# Substitutions in a minibinder against a MliC family protein

The target was a MliC family protein from Sphingomonas daechungensis: MKSTGCILLSVVCIASVGCETAPPPPPAARTVHFTCENGPPLTVVFEGDTATVTPDGGQAIVLPQAPSGSGFSYMTPQNSLRGKGNDVTWTVGRMVPIQCTVAG

The starting binder was a helical miniprotein of 77 residues: SEEEEREEALYILEELSKYFGESKEEIKGVLKKLRGRDLREALRILRRAYRAEKNGDMASFYETALELNDFIERVAQ

Backbone model:
């Protein structure tokens, strides 16, 4: 008589353990284009704890995230990108802050 | 002469004043005190910024403005 019915249960239990140990992938980089008053257009890539600001025709500037009460803030001693919603202020050295908004 | 170089540097800074706002007065104060090699370096940077702005090369302009900022930090120490 067939007396082997318990064997199948042990195989199922093994297949489900430990395979879901991969951490979820980090959030994908998010690319946003800005138009700026009195400044070049910016392409900003937000990824993890950084924002990488590339002015049109210029070099990329990597900004680490900084504390912000509302919205977001990324800065080095020389540069900052700070904003809320679709509006950002880009600050470069000792220059007047540049007002920018998400391009269409 | 050194005074002609200073006057040119101050002229350029005034022409770019809309980009510096209140920081213009700080930068003017530094330019008035610079001598010799430091004044020539400041003028070289300012000429480059002026040329970039006149050409509409705003990316180069802001990169050069950062170079000016680093220079000001260095000479103020």
């Amino acid at each position: 008589m067939k007396s082997t019915g318990c064997i199948l249960l042990s195989v199922v239990c093994i297949a489900s353990v430990g395979c879901e140990t991969a951490p979820p992938p980090p959030p994908a980089a998010r690319t946003v284009h800005f138009t700026c008053e009195n400044g070049p257009p910016l392409t900003v890539v937000f990824e993890g704890d950084t924002a990488t600001v590339t002015p049109d025709g210029g070099q990329a500037i990597v900004l680490p995230q900084a504390p912000s009460g509302s919205g977001f803030s990324y800065m080095t001693p020389q540069n900052s990108l700070r904003g809320k919603g679709n509006d950002v202020t880009w600050t470069v050295g000792r220059m007047v802050p540049i007002q920018c908004t998400v391009a269409g | 002469s050194e005074e002609e170089e200073r006057e040119e540097a101050l002229y350029i800074l005034e022409e770019l004043s809309k980009y510096f706002g209140e920081s213009k007065e700080e930068i003017k104060g530094v330019l008035k005190k610079l001598r010799g090699r430091d004044l020539r370096e400041a003028l070289r940077i300012l000429r480059r910024a002026y040329r970039a702005e006149k050409n509409g090369d705003m990316a180069s302009f802001y990169e050069t403005a950062l170079e000016l900022n680093d220079f000001i930090e260095r000479v103020a120490q």

The site centered on a target loop carrying R94, M95 and V96, flanked by strand residues V92 and I98, with further loops around P40 and G57. In the starting model, binder helix 1 met target M95 and V96, helix 2 met R94, and helix 4 stretched across the site from P40 to R94.

All structures and binding outcomes here were predicted by computation, and none came from an assay. Each round was compared with the parent sequence, meaning the best design up to that point.

## Around target R94

Round 1 made E73->L in binder helix 4, where the glutamate had formed a salt bridge with target R94. Predicted affinity decreased, and the starting design remained the parent sequence. The variant could not be placed reliably on the target. Leucine cannot pair with a positive charge, so loss of the salt bridge was a plausible cause.

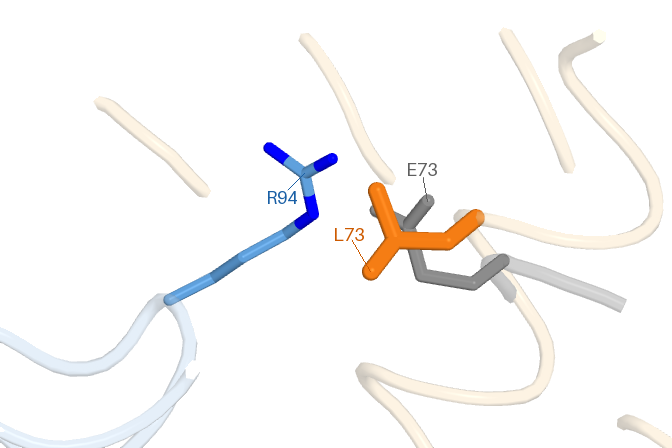
Binder E73->L beside target R94, with the old side chain in gray, the new one in orange and target residues in blue. In every panel, a dashed line is a polar contact in that particular model; some don't hold up in repeat predictions, and the text doesn't count them.

Round 2 tested S23->E in helix 2. The serine had rested against target R94 and hydrogen-bonded to its backbone. This variant was a poorer predicted binder and was dropped. Its bound arrangement was uncertain. Although glutamate complements arginine in charge, it is longer than serine and lacks the hydroxyl donor, so it probably could not reproduce the close backbone contact.

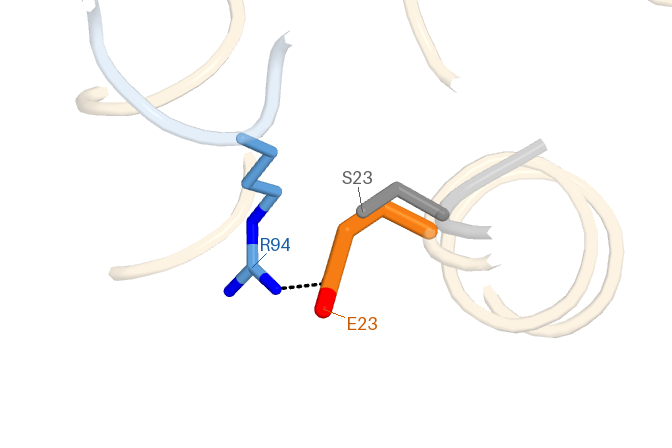
Binder S23->E, shown with target R94.

## The surface from target P40 to M95

In round 3, A65->G removed a helix 4 methyl group that had lain against target M95. Predicted binding improved, and G65 entered the parent sequence. The glycine only grazed M95, while binder L66 gained contact with target Q78. Glycine usually costs helix stability, but here the extra room may have let the helix settle more favorably against the target.

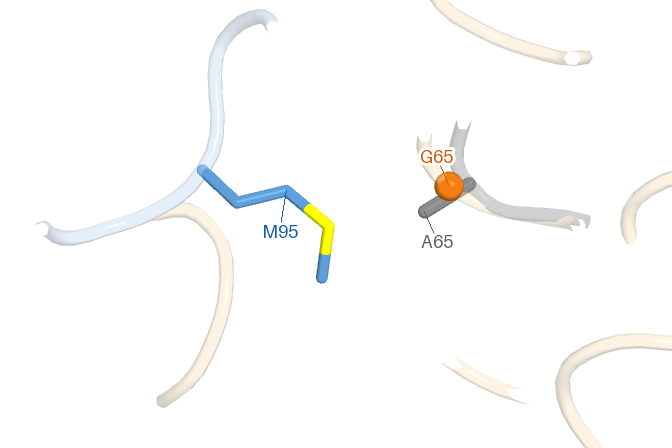
Binder A65->G next to target M95.

Round 4 reversed a charge on helix 4 with E63->R, at a position in marginal contact with target Q59. The variant was predicted to bind worse, so E63 stayed. Arginine made similarly faint contact with Q59, leaving the result unexplained by the contacts.

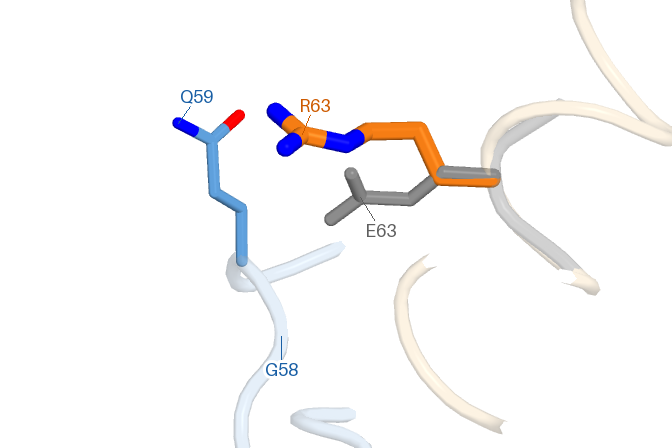
Binder E63->R with target G58 and Q59.

Round 5 introduced M58->Y near the start of helix 4, where methionine had leaned on target P40. Predicted affinity decreased sharply, and the substitution was discarded. Tyrosine still reached P40, so simply keeping that contact was not enough. A rigid, bulky ring may have fitted the proline surface less well than a flexible methionine.

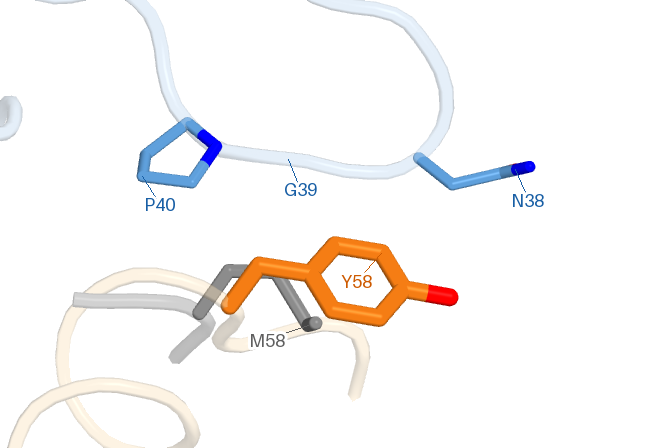
Binder M58->Y beside target N38, G39 and P40.

Round 6 tried G65->L, replacing the glycine that skimmed target M95. The result was a far poorer predicted binder, and G65 was retained. No dependable model of the complex emerged. With glycine ahead of alanine and leucine far behind glycine, the simplest inference was that M95 left little room for a side chain here.

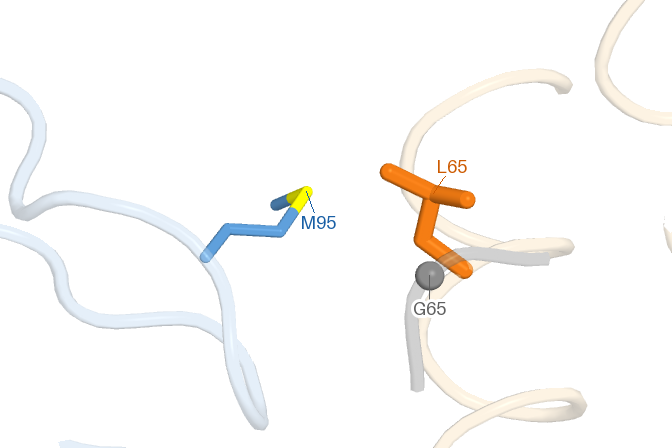
Binder G65->L, shown with target M95.

In round 7, F20->M replaced a helix 1 ring that had pressed against target M95. The substitution was predicted to diminish binding and was not kept. Binder M20 still contacted M95, but phenylalanine probably offered a broader, more rigid surface, along with the favorable interaction that aromatic rings can make with methionine sulfur.

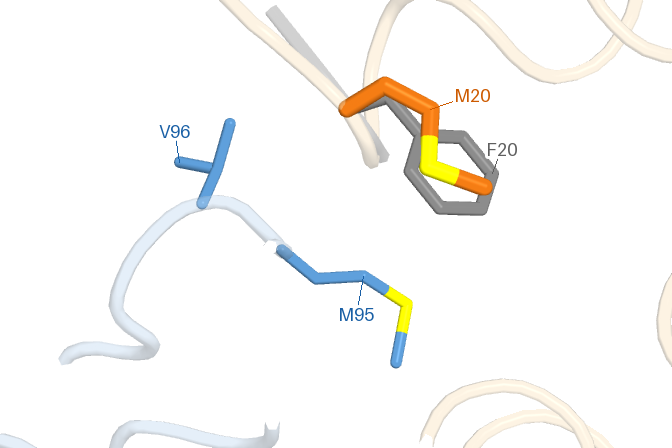
Binder F20->M near target M95 and V96.

Round 8 combined Y19->M + A59->S. In helix 1, Y19 had touched target M95 and shared a backbone-to-backbone hydrogen bond with V96, while A59 in helix 4 had sat against target G57. Predicted binding was greatly reduced, and neither substitution was carried forward. The binder's placement was uncertain. Either the loss of the ring or a polar group at the close G57 contact could have been responsible, and the pair did not separate them.

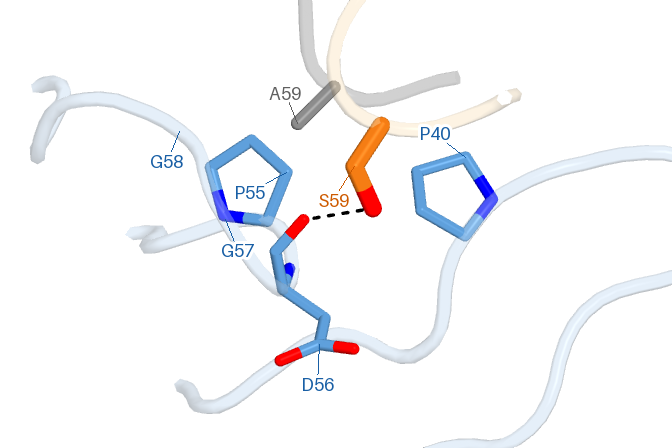
The binder's A59->S substitution with target P40 and P55 through G58.

Round 9 paired Y62->F + L66->M in helix 4. Y62 had hydrogen-bonded to the backbone of target N38 and nestled among P40, W90, V92, M95 and I98. Binder L66 had contacted target Q78, N79 and V92. Predicted binding was essentially unchanged, and the parent sequence stood.

F62 lost the hydrogen bond but kept those hydrophobic neighbors and added target G39, while M66 met target I61, Q78 and V92. The tyrosine hydroxyl therefore seemed dispensable in this combination, although opposing effects of the two substitutions could have canceled.

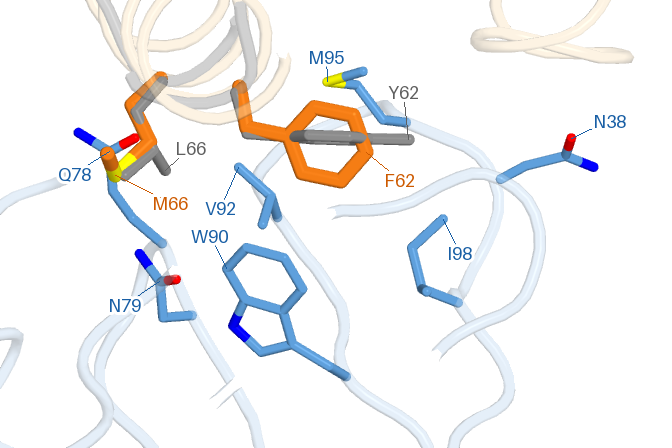
Binder Y62->F + L66->M among target N38, Q78, N79, W90, V92, M95 and I98.

Round 10 made Y62->K alone, replacing the tyrosine that linked target N38 with the hydrophobic cluster. Predicted affinity decreased, so Y62 remained. The binder adopted a different pose, with K62 lying against target M75, P77 and T91 and hydrogen-bonding to the backbones of P77 and G93. The original cluster, which had accommodated both aromatic residues, was probably a poor environment for a charged amine.

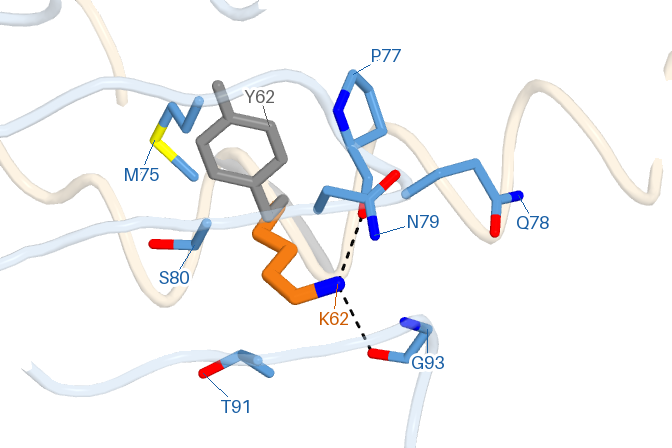
Binder Y62->K with the old binder laid onto the new pose, near target residues including M75, P77, T91 and G93.

## The target Q78 edge and the binder's outlying positions

Round 11 tested E41->K in helix 3, where the glutamate had no persistent contact with the target. This substitution was predicted to boost binding and joined the parent sequence. Lysine made no lasting contact either. Elsewhere, binder Y19 lost its contact with target M95, and binder L66 lost its contact with target N79. These changes did not explain the gain, though an indirect effect of charge was possible.

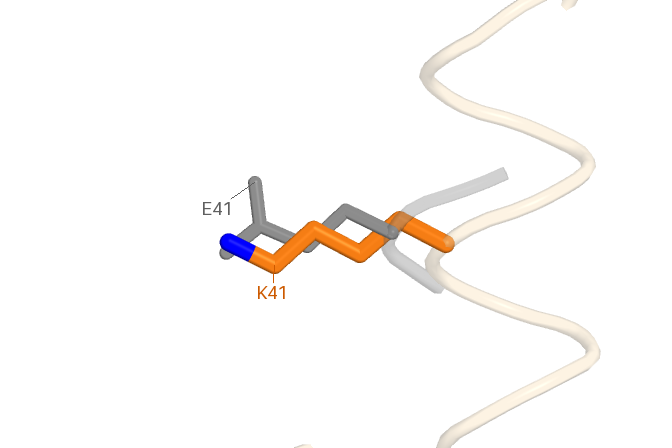
Binder E41->K, with no target residue close enough to draw.

In round 12, L66->R replaced the helix 4 leucine that now rested on target Q78 and V92. The variant was predicted to bind much worse and was set aside. Arginine kept the V92 contact but lost Q78. A long, charged side chain probably suited the nonpolar valine poorly, and repulsion from target R94 may have added to the cost.

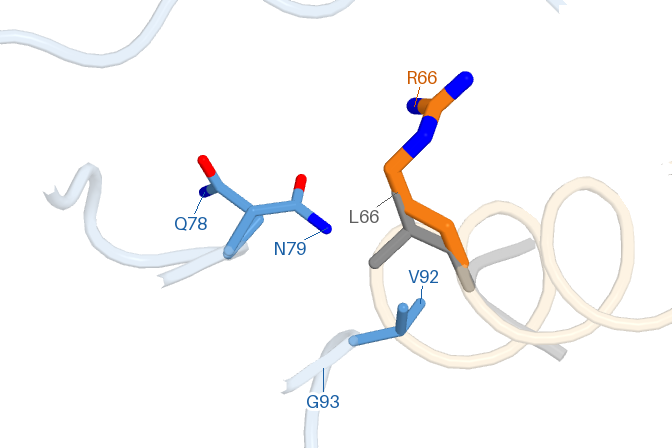
Binder L66->R with target Q78, N79, V92 and G93.

Round 13 made D70->N, one helical turn farther along, where aspartate had only brushed target Q78. Predicted affinity increased, and N70 was carried forward. Its contact with Q78 was still slight at this stage, so the reason was uncertain. A neutral amide, able both to donate and to accept hydrogen bonds, may have been a more suitable neighbor for glutamine.

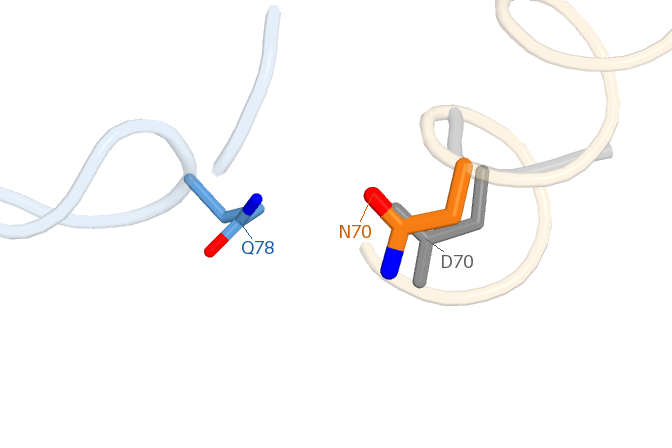
Binder D70->N beside target Q78.

Round 14 introduced E5->L early in helix 1, at a position with no sustained target contact. Predicted binding stayed about the same, and the parent sequence kept E5. Leucine also failed to engage the target, consistent with a position outside the interface.

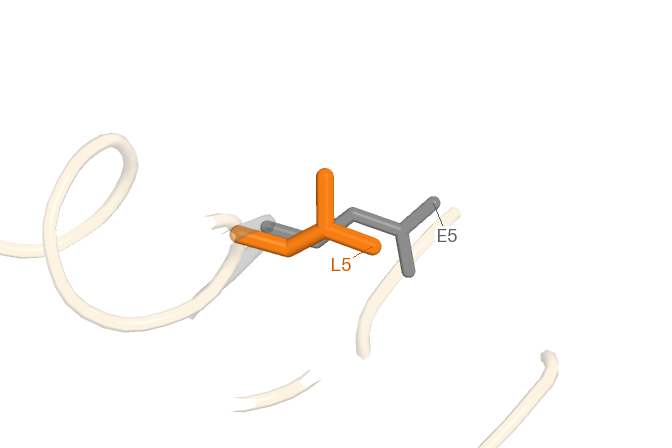
Binder E5->L, with no target residue within drawing range.

Round 15 tested E5->L + A52->H, in helices 1 and 3. Neither original residue had made regular contact with the target. The double variant was a better predicted binder and became the parent sequence.

Neither new side chain engaged the target. Binder N69 came to lie against target R94 while losing a hydrogen bond to it and a contact with G93, and binder I27 lost contact with R94. Because E5->L alone had made little difference, the gain pointed to A52->H, by itself or together with L5. The contacts offered no clear mechanism.

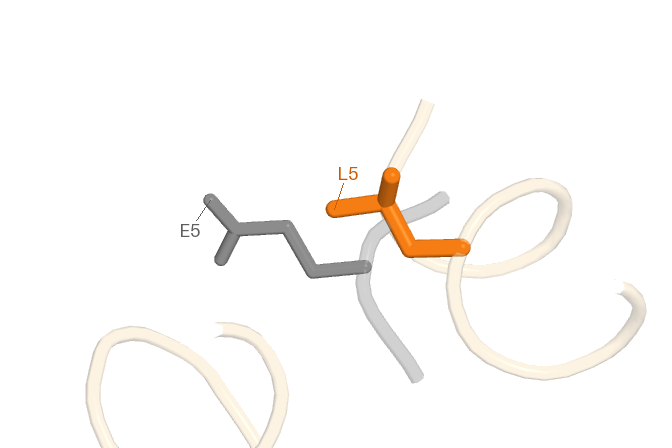
The binder's E5->L substitution from round 15, with no target residue near enough to show.

## Along the target segment from V92 to M95

Round 16 made F20->P in helix 1, at the phenylalanine that lay against target M95. Predicted affinity decreased steeply, and F20 was retained. The variant had no well-defined position on the target. Proline removed the aromatic surface, as methionine had, but probably also distorted the helix beside the backbone hydrogen bond between binder Y19 and target V96.

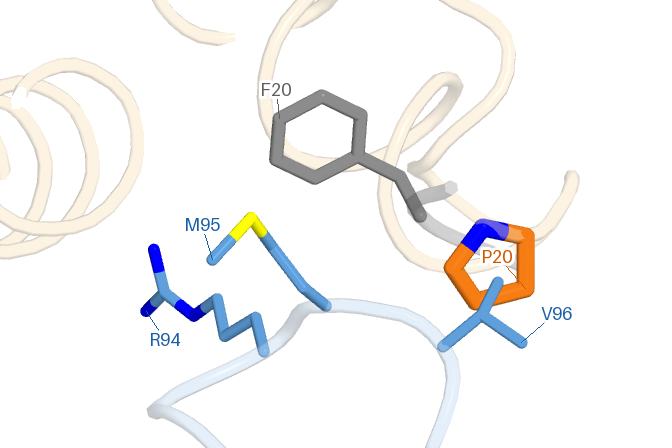
Binder F20->P near target R94, M95 and V96.

In round 17, L66->S shortened the helix 4 side chain that contacted target Q78 and V92. Predicted binding was reduced, so L66 stayed. Serine made only glancing contact with target Q78, N79 and V92. Binder I27 and Y62 regained contact with target R94 and W90, respectively, and binder N69 exchanged its hydrogen bond to the R94 backbone for one to Q78. These adjustments apparently did not make up for leucine's nonpolar bulk.

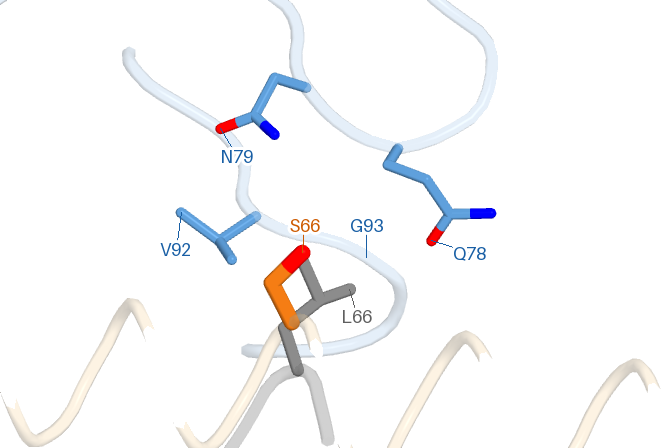
Binder L66->S with target Q78, N79, V92 and G93.

Round 18 tried E26->F in helix 2, where glutamate had formed a salt bridge with target R94. The variant was predicted to bind about as well as the parent sequence and was not adopted. Phenylalanine scarcely reached R94, suggesting that this salt bridge contributed little net benefit, perhaps because it was exposed to water.

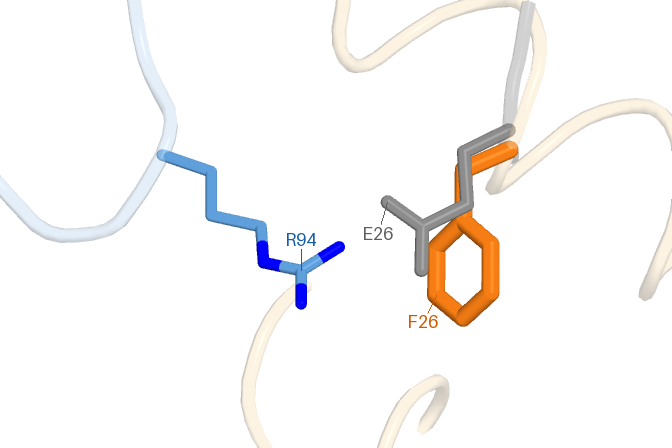
Binder E26->F beside target R94.

## The interface as a whole

The best design was the parent sequence established in round 15: SEEELREEALYILEELSKYFGESKEEIKGVLKKLRGRDLRKALRILRRAYRHEKNGDMASFYETGLELNNFIERVAQ

It carried E5->L + E41->K + A52->H + A65->G + D70->N and was predicted to bind far better than the starting design. Its interface was modeled with confidence and included a hydrogen bond between binder N70 and target Q78.

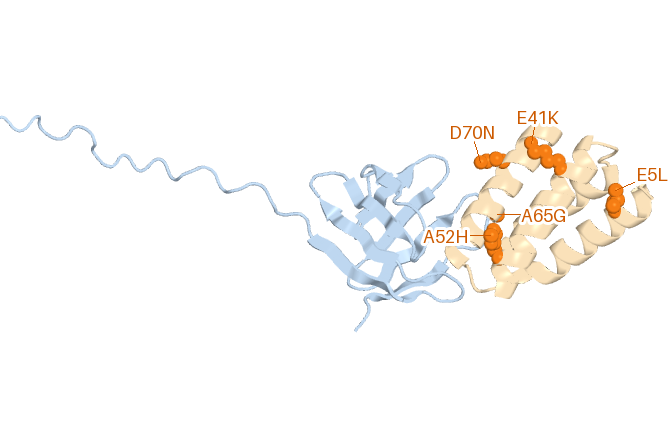
The whole final complex, with the target in pale blue, the binder in pale orange and side chains that differ from the start as orange spheres.

The predictions favored a binder that surrounded target M95 with aromatic rings while leaving it room. Binder F20, F61 and Y62 supplied the rings, although F61 was never varied, and G65 supplied the space. On either side, the preferred residues were nonpolar: flexible M58 against target P40 and medium-sized L66 against target V92 and Q78. Small A59 sat against target G57, but was never tested alone.

The polar contacts of the favored design joined binder Y19, S23 and N69 to the backbone of the target's R94 to V96 loop, and binder Y62 to the backbone of target N38. Serine was preferred to glutamate at binder position 23, and asparagine to aspartate at 70. Of the binder's acidic residues near target R94, E26 appeared replaceable, whereas E73 was preferred to leucine, even though its starting salt bridge was not among the final contacts. Away from the interface, K41 and the L5 and H52 pair were favored for reasons that remained unclear.

On the binder, the predictions argued most strongly against bulk at position 65, tyrosine at 58, proline at 20, arginine at 66 and the Y19->M + A59->S pair. They also disfavored giving up the aromatic ring at 20 or 62, shrinking 66 to a small polar residue, and placing arginine at 63.